Engineer: The target is an HNH nuclease domain-containing protein: MPKTEEWLDCGPEFPGHQASSLGRIKNPKGKILTPRPHNGALRVDIGKRAVMVHDVILKTFSGNPPNLNYRVKHLNEDRTDNREENLMWAQRKASK

The starting binder is an antibody Fv: VH: EVQLVQSGAEVKKPGESLKISCKGSGYTSTDFFIAWVRQMPGKGLEWMGMIHLKYGNTRYSPSFQGQVTISADKSITTAYLQWSSLKASDTAMYYCARFTLGISSHEFYWGQGTLVTVSS VL: DIVMTQTPLSSPVTLGQPASISCRSSQSINSYAQRRRLSWLQQRPGQPPRLLIYKASNRDSGVPDRFSGSGAGTDFTLKISRVEAEDVGVYYCMQLLGGQFTFGGGTKVEIK

Predicted starting complex, target first:
Amino acid sequence: MPKTEEWLDCGPEFPGHQASSLGRIKNPKGKILTPRPHNGALRVDIGKRAVMVHDVILKTFSGNPPNLNYRVKHLNEDRTDNREENLMWAQRKASK
Amino acid sequence: EVQLVQSGAEVKKPGESLKISCKGSGYTSTDFFIAWVRQMPGKGLEWMGMIHLKYGNTRYSPSFQGQVTISADKSITTAYLQWSSLKASDTAMYYCARFTLGISSHEFYWGQGTLVTVSS
Amino acid sequence: DIVMTQTPLSSPVTLGQPASISCRSSQSINSYAQRRRLSWLQQRPGQPPRLLIYKASNRDSGVPDRFSGSGAGTDFTLKISRVEAEDVGVYYCMQLLGGQFTFGGGTKVEIK
């Protein structure tokens, strides 16, 4: 049962953009953005901002984190696998 | 058929430790979360936290962070809820529930509950 | 923190009459995602909770068609068109948002 890719509006932080359940981001003109590697994860440019793909996906599908001490956790440890089901907000440990 | 079977009722005294279990059957995958939910006598449902059975990722409700330990043994499809020192206020029914993350996910399976009574 | 506010707390109903239960989430996200993550649970006296409605409006297997769910955004409703004796119990909405499970406070449905 592979999941149909579902596209949702990202809301006001990323106006006109959509995020997919499979970890893709679409701009207001309908172009799917090409992510680039950054420290083992993936980034895209939205306007003049470079943002992490996992932040855009998880904020869109699950809402903002509970507070600033939370980071995205990739459940399977593959930081390029940005399927929304592989992402959760997790509190960082104090000792890094 | 998916089933979650919890360990039996417990009668404990304040200060004692306790570990209760939630064992899954009727499926072979471990690619899901187990949540623990407290229901105090006459009260509603409270989420305590959850653990991903395959990967071990945990997340606690702020109200329960530091109060309990959630763990799992994926080789026997079992999740655990553990107290190091019980209080009388821990008297409650405790449920486990199985679910997956994802916008298309809808399956929730509930255990039968474990009654924990803590009294002198 | 995300709060699910459920009203009423108690719904005494004459047998055969309708009941309506409301649930509001304190966090707003994409409306489609929010609906897809909203569930209703039924807890009969002395029993564990059971899934009644998922994705805001879909009945789980074996749930009678007198139960219906609706809503969008942050506001959701469970309706029982004709309450029967077996419908007595407590009903909860729940939602997984921001990595947290949140339950409403519950609504007790009882026959008056």

Where do they meet?

Analyst: The structures and binding outcomes here are computed predictions, not assay results. Numbering is sequential along each chain, with HC for the antibody's heavy chain and LC for its light chain. HC F33, Y55 and R59 cover a largely hydrophobic patch around target Y70, L75 and M88. The light chain meets target L8, the stretch from F61 to P66, and acidic E6 and E84.

Engineer: What do HC I103→F and LC N30→Q do?

Analyst: They are predicted to impair binding. In CDR-H3, F103 keeps isoleucine's contacts and adds target E6, but Q30 in CDR-L1 loses asparagine's hold on target L8 and the D9 backbone. The pose shifts. The parent sequence, meaning the best so far, changes only when a step improves on it.

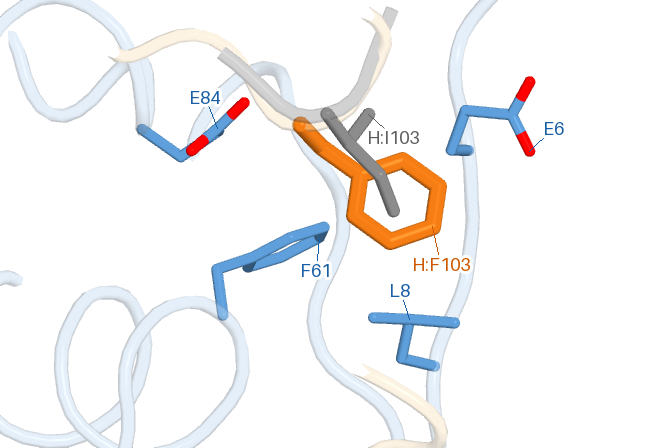
HC I103→F beside target E6, L8, F61 and E84, with the old side chain gray, the new one orange and target residues blue. Each close-up shows one of several predicted models, with close polar atoms joined by dashes; the description keeps to bonds found in a majority of the models.

Engineer: And HC L101→G with LC N30→L, S31→Q and N58→D?

Analyst: Computed binding goes down. Leucine's side chain cannot replace LC N30's hydrogen bond to target D9, and HC G101 gives up light contacts around target M88. LC Q31 only grazes target N64, while LC D58 makes no lasting contact. The antibody shifts, bringing HC D31 near the like-charged target E85.

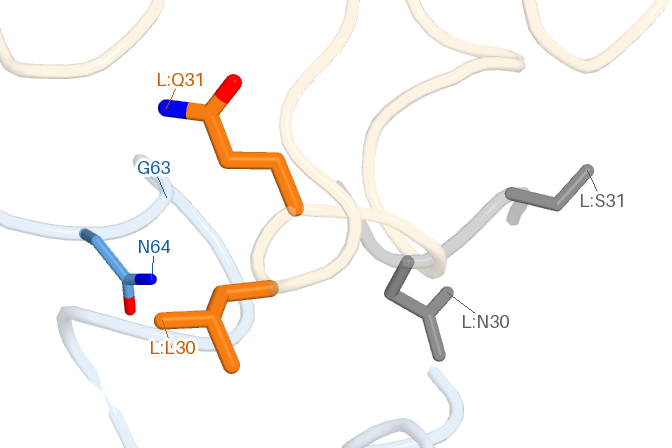
LC N30→L and S31→Q near target G63 and N64, with the old binder overlaid on the new pose.

Engineer: What about HC I103→F with LC I29→L?

Analyst: Predicted binding is weaker. HC F103 reaches the same residues as isoleucine, but LC L29 no longer rests against target S62 and G63. As the pose moves, LC Y32 loses its hydrogen bond to target E6.

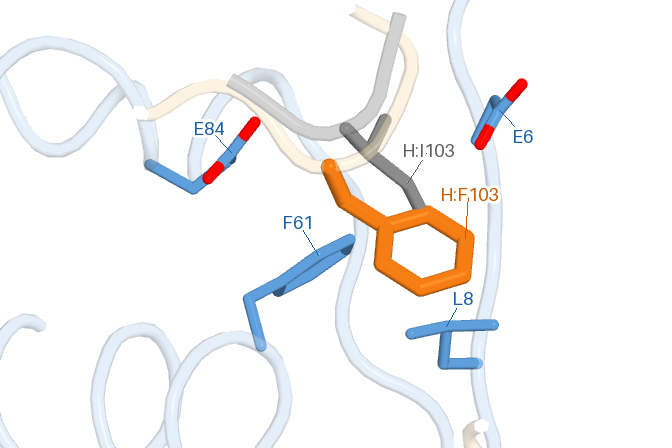
HC I103→F with target E6, L8, F61 and E84.

Engineer: HC N57→D and LC R36→G?

Analyst: This step lowers computed binding. Glycine removes LC R36's salt bridge to target E6, and D57 in CDR-H2 loses asparagine's packing against target L75. Either loss could be responsible.

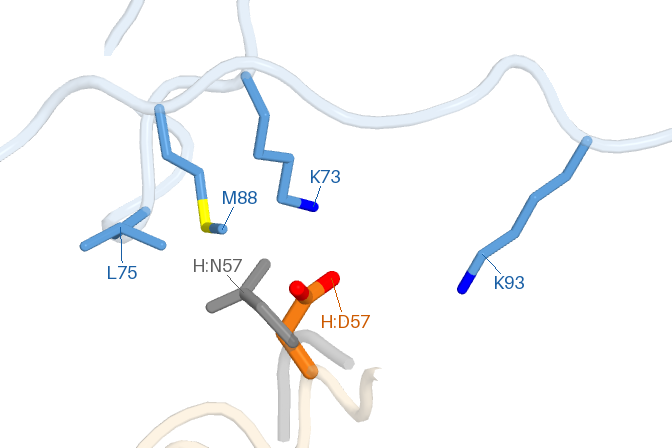
HC N57→D near target K73, L75 and M88.

Engineer: How do HC I103→L and LC R36→W fare?

Analyst: They weaken predicted binding. HC L103 retains the old contacts and adds target E6. LC W36 trades the E6 salt bridge for contact with target L8, while neighboring LC I29, N30 and Y32 lose contacts, suggesting that the bulky ring unsettles CDR-L1.

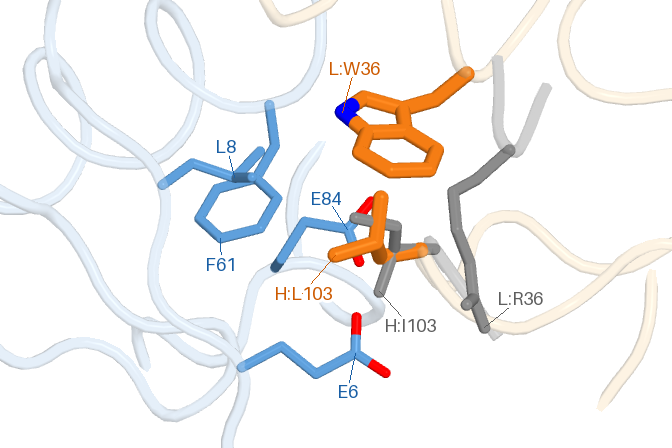
HC I103→L and LC R36→W beside target E6, L8, F61 and E84.

Engineer: What about HC G102→S and LC G99→N?

Analyst: Computed binding goes up, and this becomes the parent sequence. Both glycines only brushed the target. Now the HC S102 backbone hydrogen-bonds to target K3 and E85, and N99 in CDR-L3 lies against target W89. These gains apparently outweigh HC I103 losing target F61 and E84.

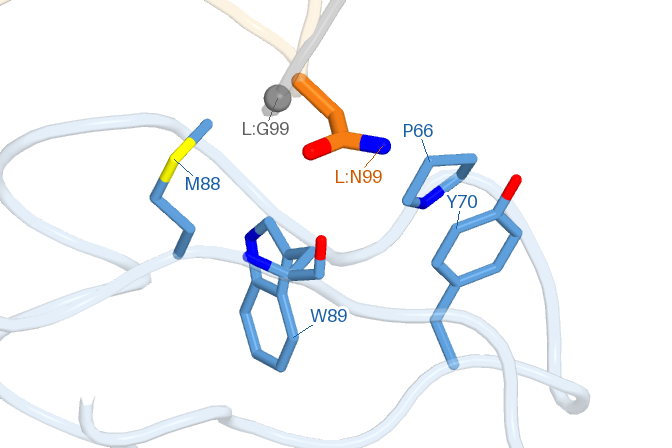
LC G99→N with target P66, Y70, M88 and W89.

Engineer: HC N57→V with LC Y32→E, R36→Y and N58→T?

Analyst: Predicted binding is about the same, so the parent sequence stays. HC V57 extends its packing from target L75 to K73 and M88. LC Y36 replaces salt bridges to target E6 and E84 with a hydrogen bond to E6, LC E32 puts negative charge near target D9, and LC T58 has no stable partner. Gains and losses may cancel.

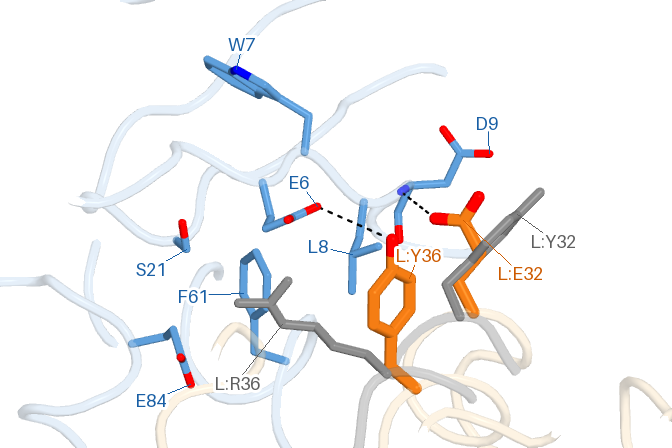
LC R36→Y and Y32→E near target E6, L8, D9, F61 and E84.

Engineer: And HC R59→K, S102→T, I103→L and E107→R?

Analyst: Together they are predicted to impair binding. The shorter HC K59 misses arginine's hydrogen bond to the target W89 backbone. HC T102 rests on target E84 but loses the bonds to K3 and E85, and reversing HC E107's charge removes its salt bridge to target K3. HC position 103 remains disengaged.

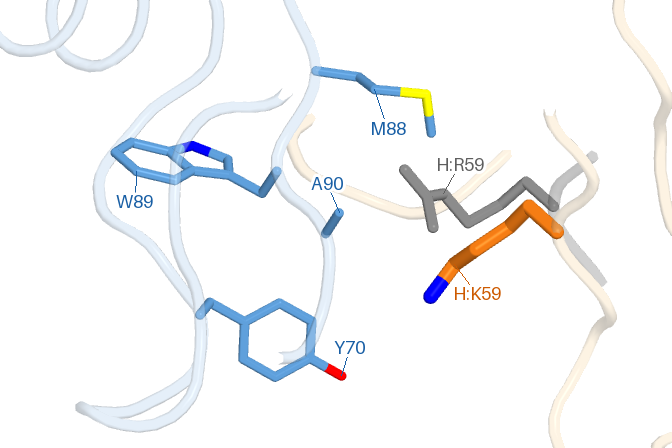
HC R59→K beside target Y70, M88 and W89.

Engineer: What comes of HC N57→A and I103→V with LC Y32→E and G98→S?

Analyst: Predicted binding is stronger, and all four mutations carry forward. LC S98 keeps glycine's backbone bond to target S62, adding a hydrogen bond to the N64 backbone and packing against P66. The smaller HC V103 regains target F61 and E84. HC A57 moves from target L75 to K73, while LC E32 keeps target L8 but loses D9. No single mutation can take the credit.

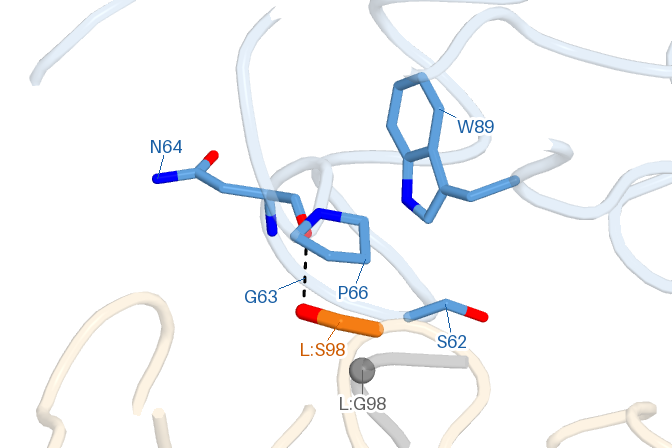
LC G98→S with target S62, G63, N64 and P66.

Engineer: HC F33→V, A57→K and R59→Y, plus LC L97→H?

Analyst: Computed binding falls sharply. In CDR-H1, V33 loses the ring's contacts with target L75 and M88. HC Y59 keeps target M88 but loses Y70 and W89, and HC K57 leaves target K73, possibly through charge repulsion. LC H97, like leucine, only skims target S62. Poorer coverage of the hydrophobic patch is a likely cause.

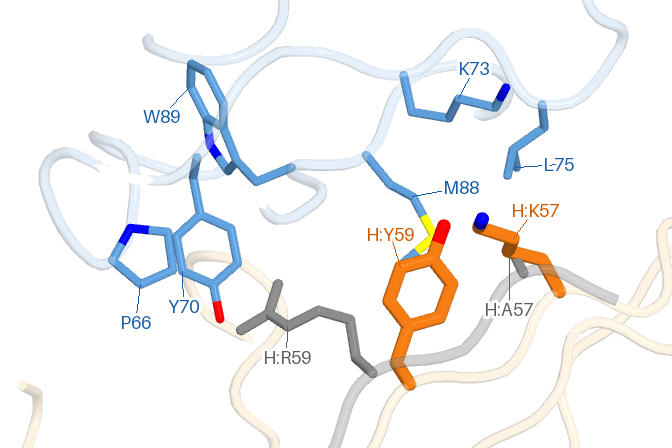
HC R59→Y and A57→K near target Y70, K73, L75, M88 and W89.

Engineer: How about LC Q34→A and R36→Y?

Analyst: The pair is predicted to improve binding and joins the parent sequence. LC Y36 keeps target L8 and exchanges the E6 salt bridge for a hydrogen bond, roles that suit its ring and hydroxyl. LC position 34 has no lasting contact either way, but LC E32 and A33 gain packing on target D9 and S62, so the loop may sit better. LC N30 loses its bond to target D9.

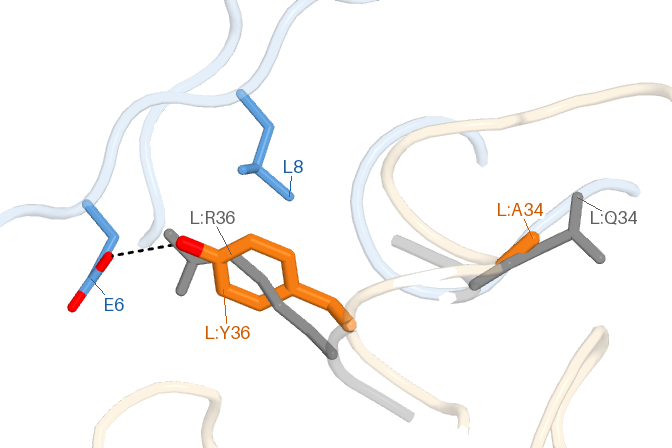
LC R36→Y and Q34→A with target E6 and L8.

Engineer: HC T58→V and LC R37→T?

Analyst: Predicted binding weakens. LC R37 formed a salt bridge with target E84 and hydrogen bonds to S62 and the F61 backbone. Short, neutral threonine loses them all, which probably matters more than HC V58 losing a faint contact with target M88.

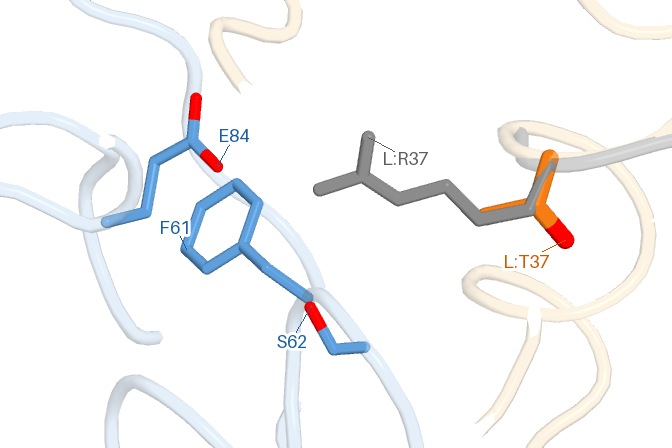
LC R37→T beside target F61, S62 and E84.

Engineer: And HC L101→Y with LC N30→R?

Analyst: Computed binding goes down. HC position 101 stays marginal. LC R30 still meets target G63 and N64 and gains a salt bridge to E13 and a bond to the C10 backbone, but it approaches positive K59. That repulsion, or HC R59 losing its bond to target W89, may outweigh the gains.

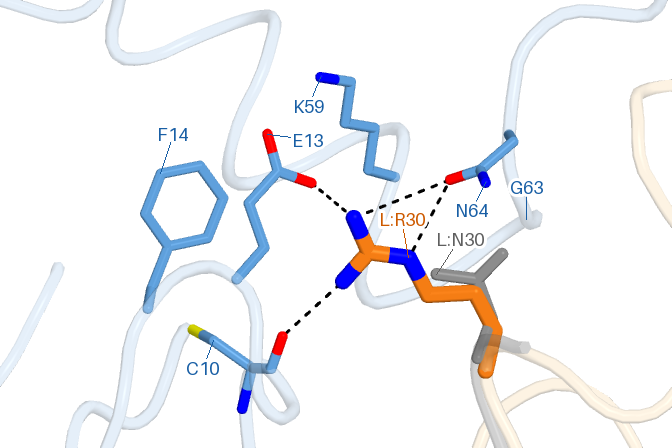
LC N30→R near target C10, E13, K59, G63 and N64.

Engineer: What do HC Y55→D and R59→L do?

Analyst: Predicted binding is far weaker. HC D55 gains a salt bridge to target K73 but gives up tyrosine's packing on L75 and N76. HC L59 retains target Y70 while losing M88 and the W89 hydrogen bond. The new charge pair seems a poor substitute.

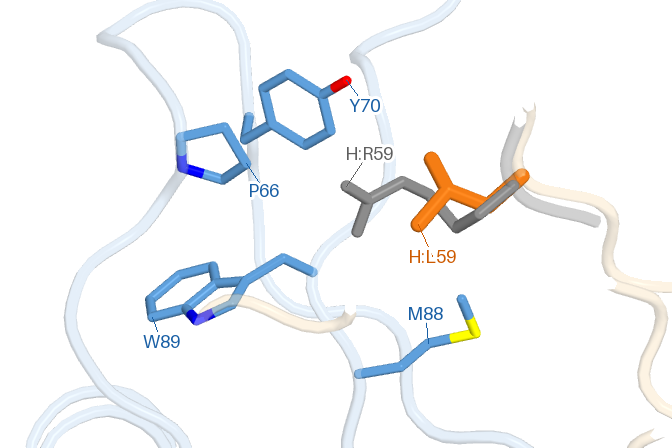
HC R59→L with target P66, Y70, M88 and W89.

Engineer: HC R59→W and S102→D?

Analyst: This step is predicted to impair binding. HC W59 keeps target M88 and the W89 bond, exchanging Y70 for L75. HC D102 pairs with target K3, but loses serine's hydrogen bond to E85 and sits beside acidic E84 and E85, which may repel it.

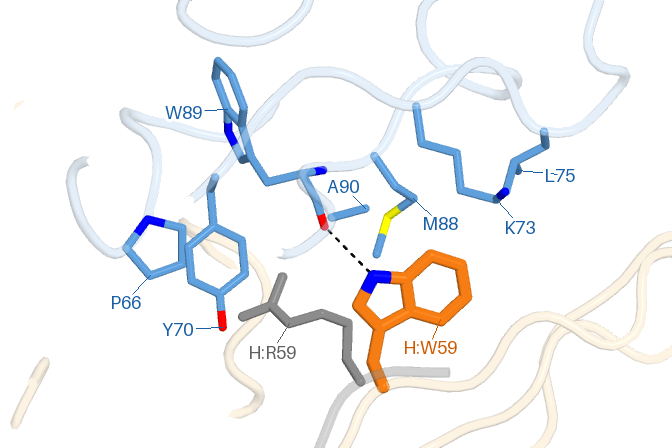
HC R59→W beside target Y70, L75, M88 and W89.

Engineer: Which design is best overall?

Analyst: The one carrying HC N57→A, G102→S and I103→V with LC Y32→E, Q34→A, R36→Y, G98→S and G99→N. Its predicted binding is far stronger than at the start, and its interface is modelled with confidence: VH: EVQLVQSGAEVKKPGESLKISCKGSGYTSTDFFIAWVRQMPGKGLEWMGMIHLKYGATRYSPSFQGQVTISADKSITTAYLQWSSLKASDTAMYYCARFTLSVSSHEFYWGQGTLVTVSS VL: DIVMTQTPLSSPVTLGQPASISCRSSQSINSEAARYRLSWLQQRPGQPPRLLIYKASNRDSGVPDRFSGSGAGTDFTLKISRVEAEDVGVYYCMQLLSNQFTFGGGTKVEIK

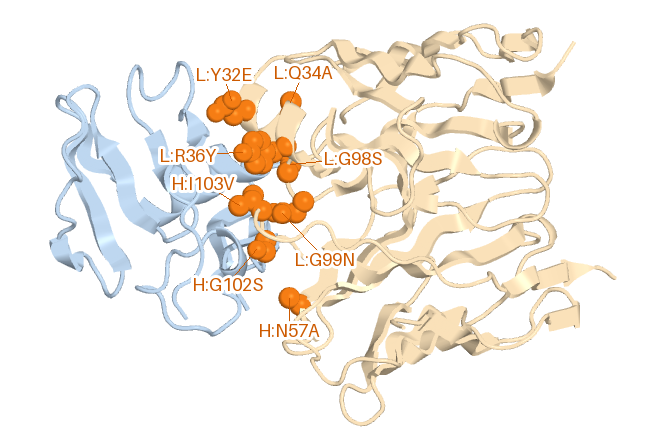
The final complex, with the target pale blue, the binder pale orange and side chains that differ from the start as orange spheres.

Engineer: What does this target want from a binder?

Analyst: The predictions favor aromatic HC F33 and Y55 over the target's L75 patch, with HC R59 both packing and reaching the target W89 backbone. Near target E84 and E85, they favor compact, neutral HC S102 and V103 alongside positive LC R37. Small polar LC N30, S98 and N99 supply hydrogen bonds to the target backbone, while LC Y36 spans target E6 and L8.

They argue against removing those heavy-chain rings, replacing HC R59, LC R37 or LC N30, putting phenylalanine or leucine at HC 103, or adding an acid beside target E84 and E85. Since every step combines mutations, each single-position preference remains an inference.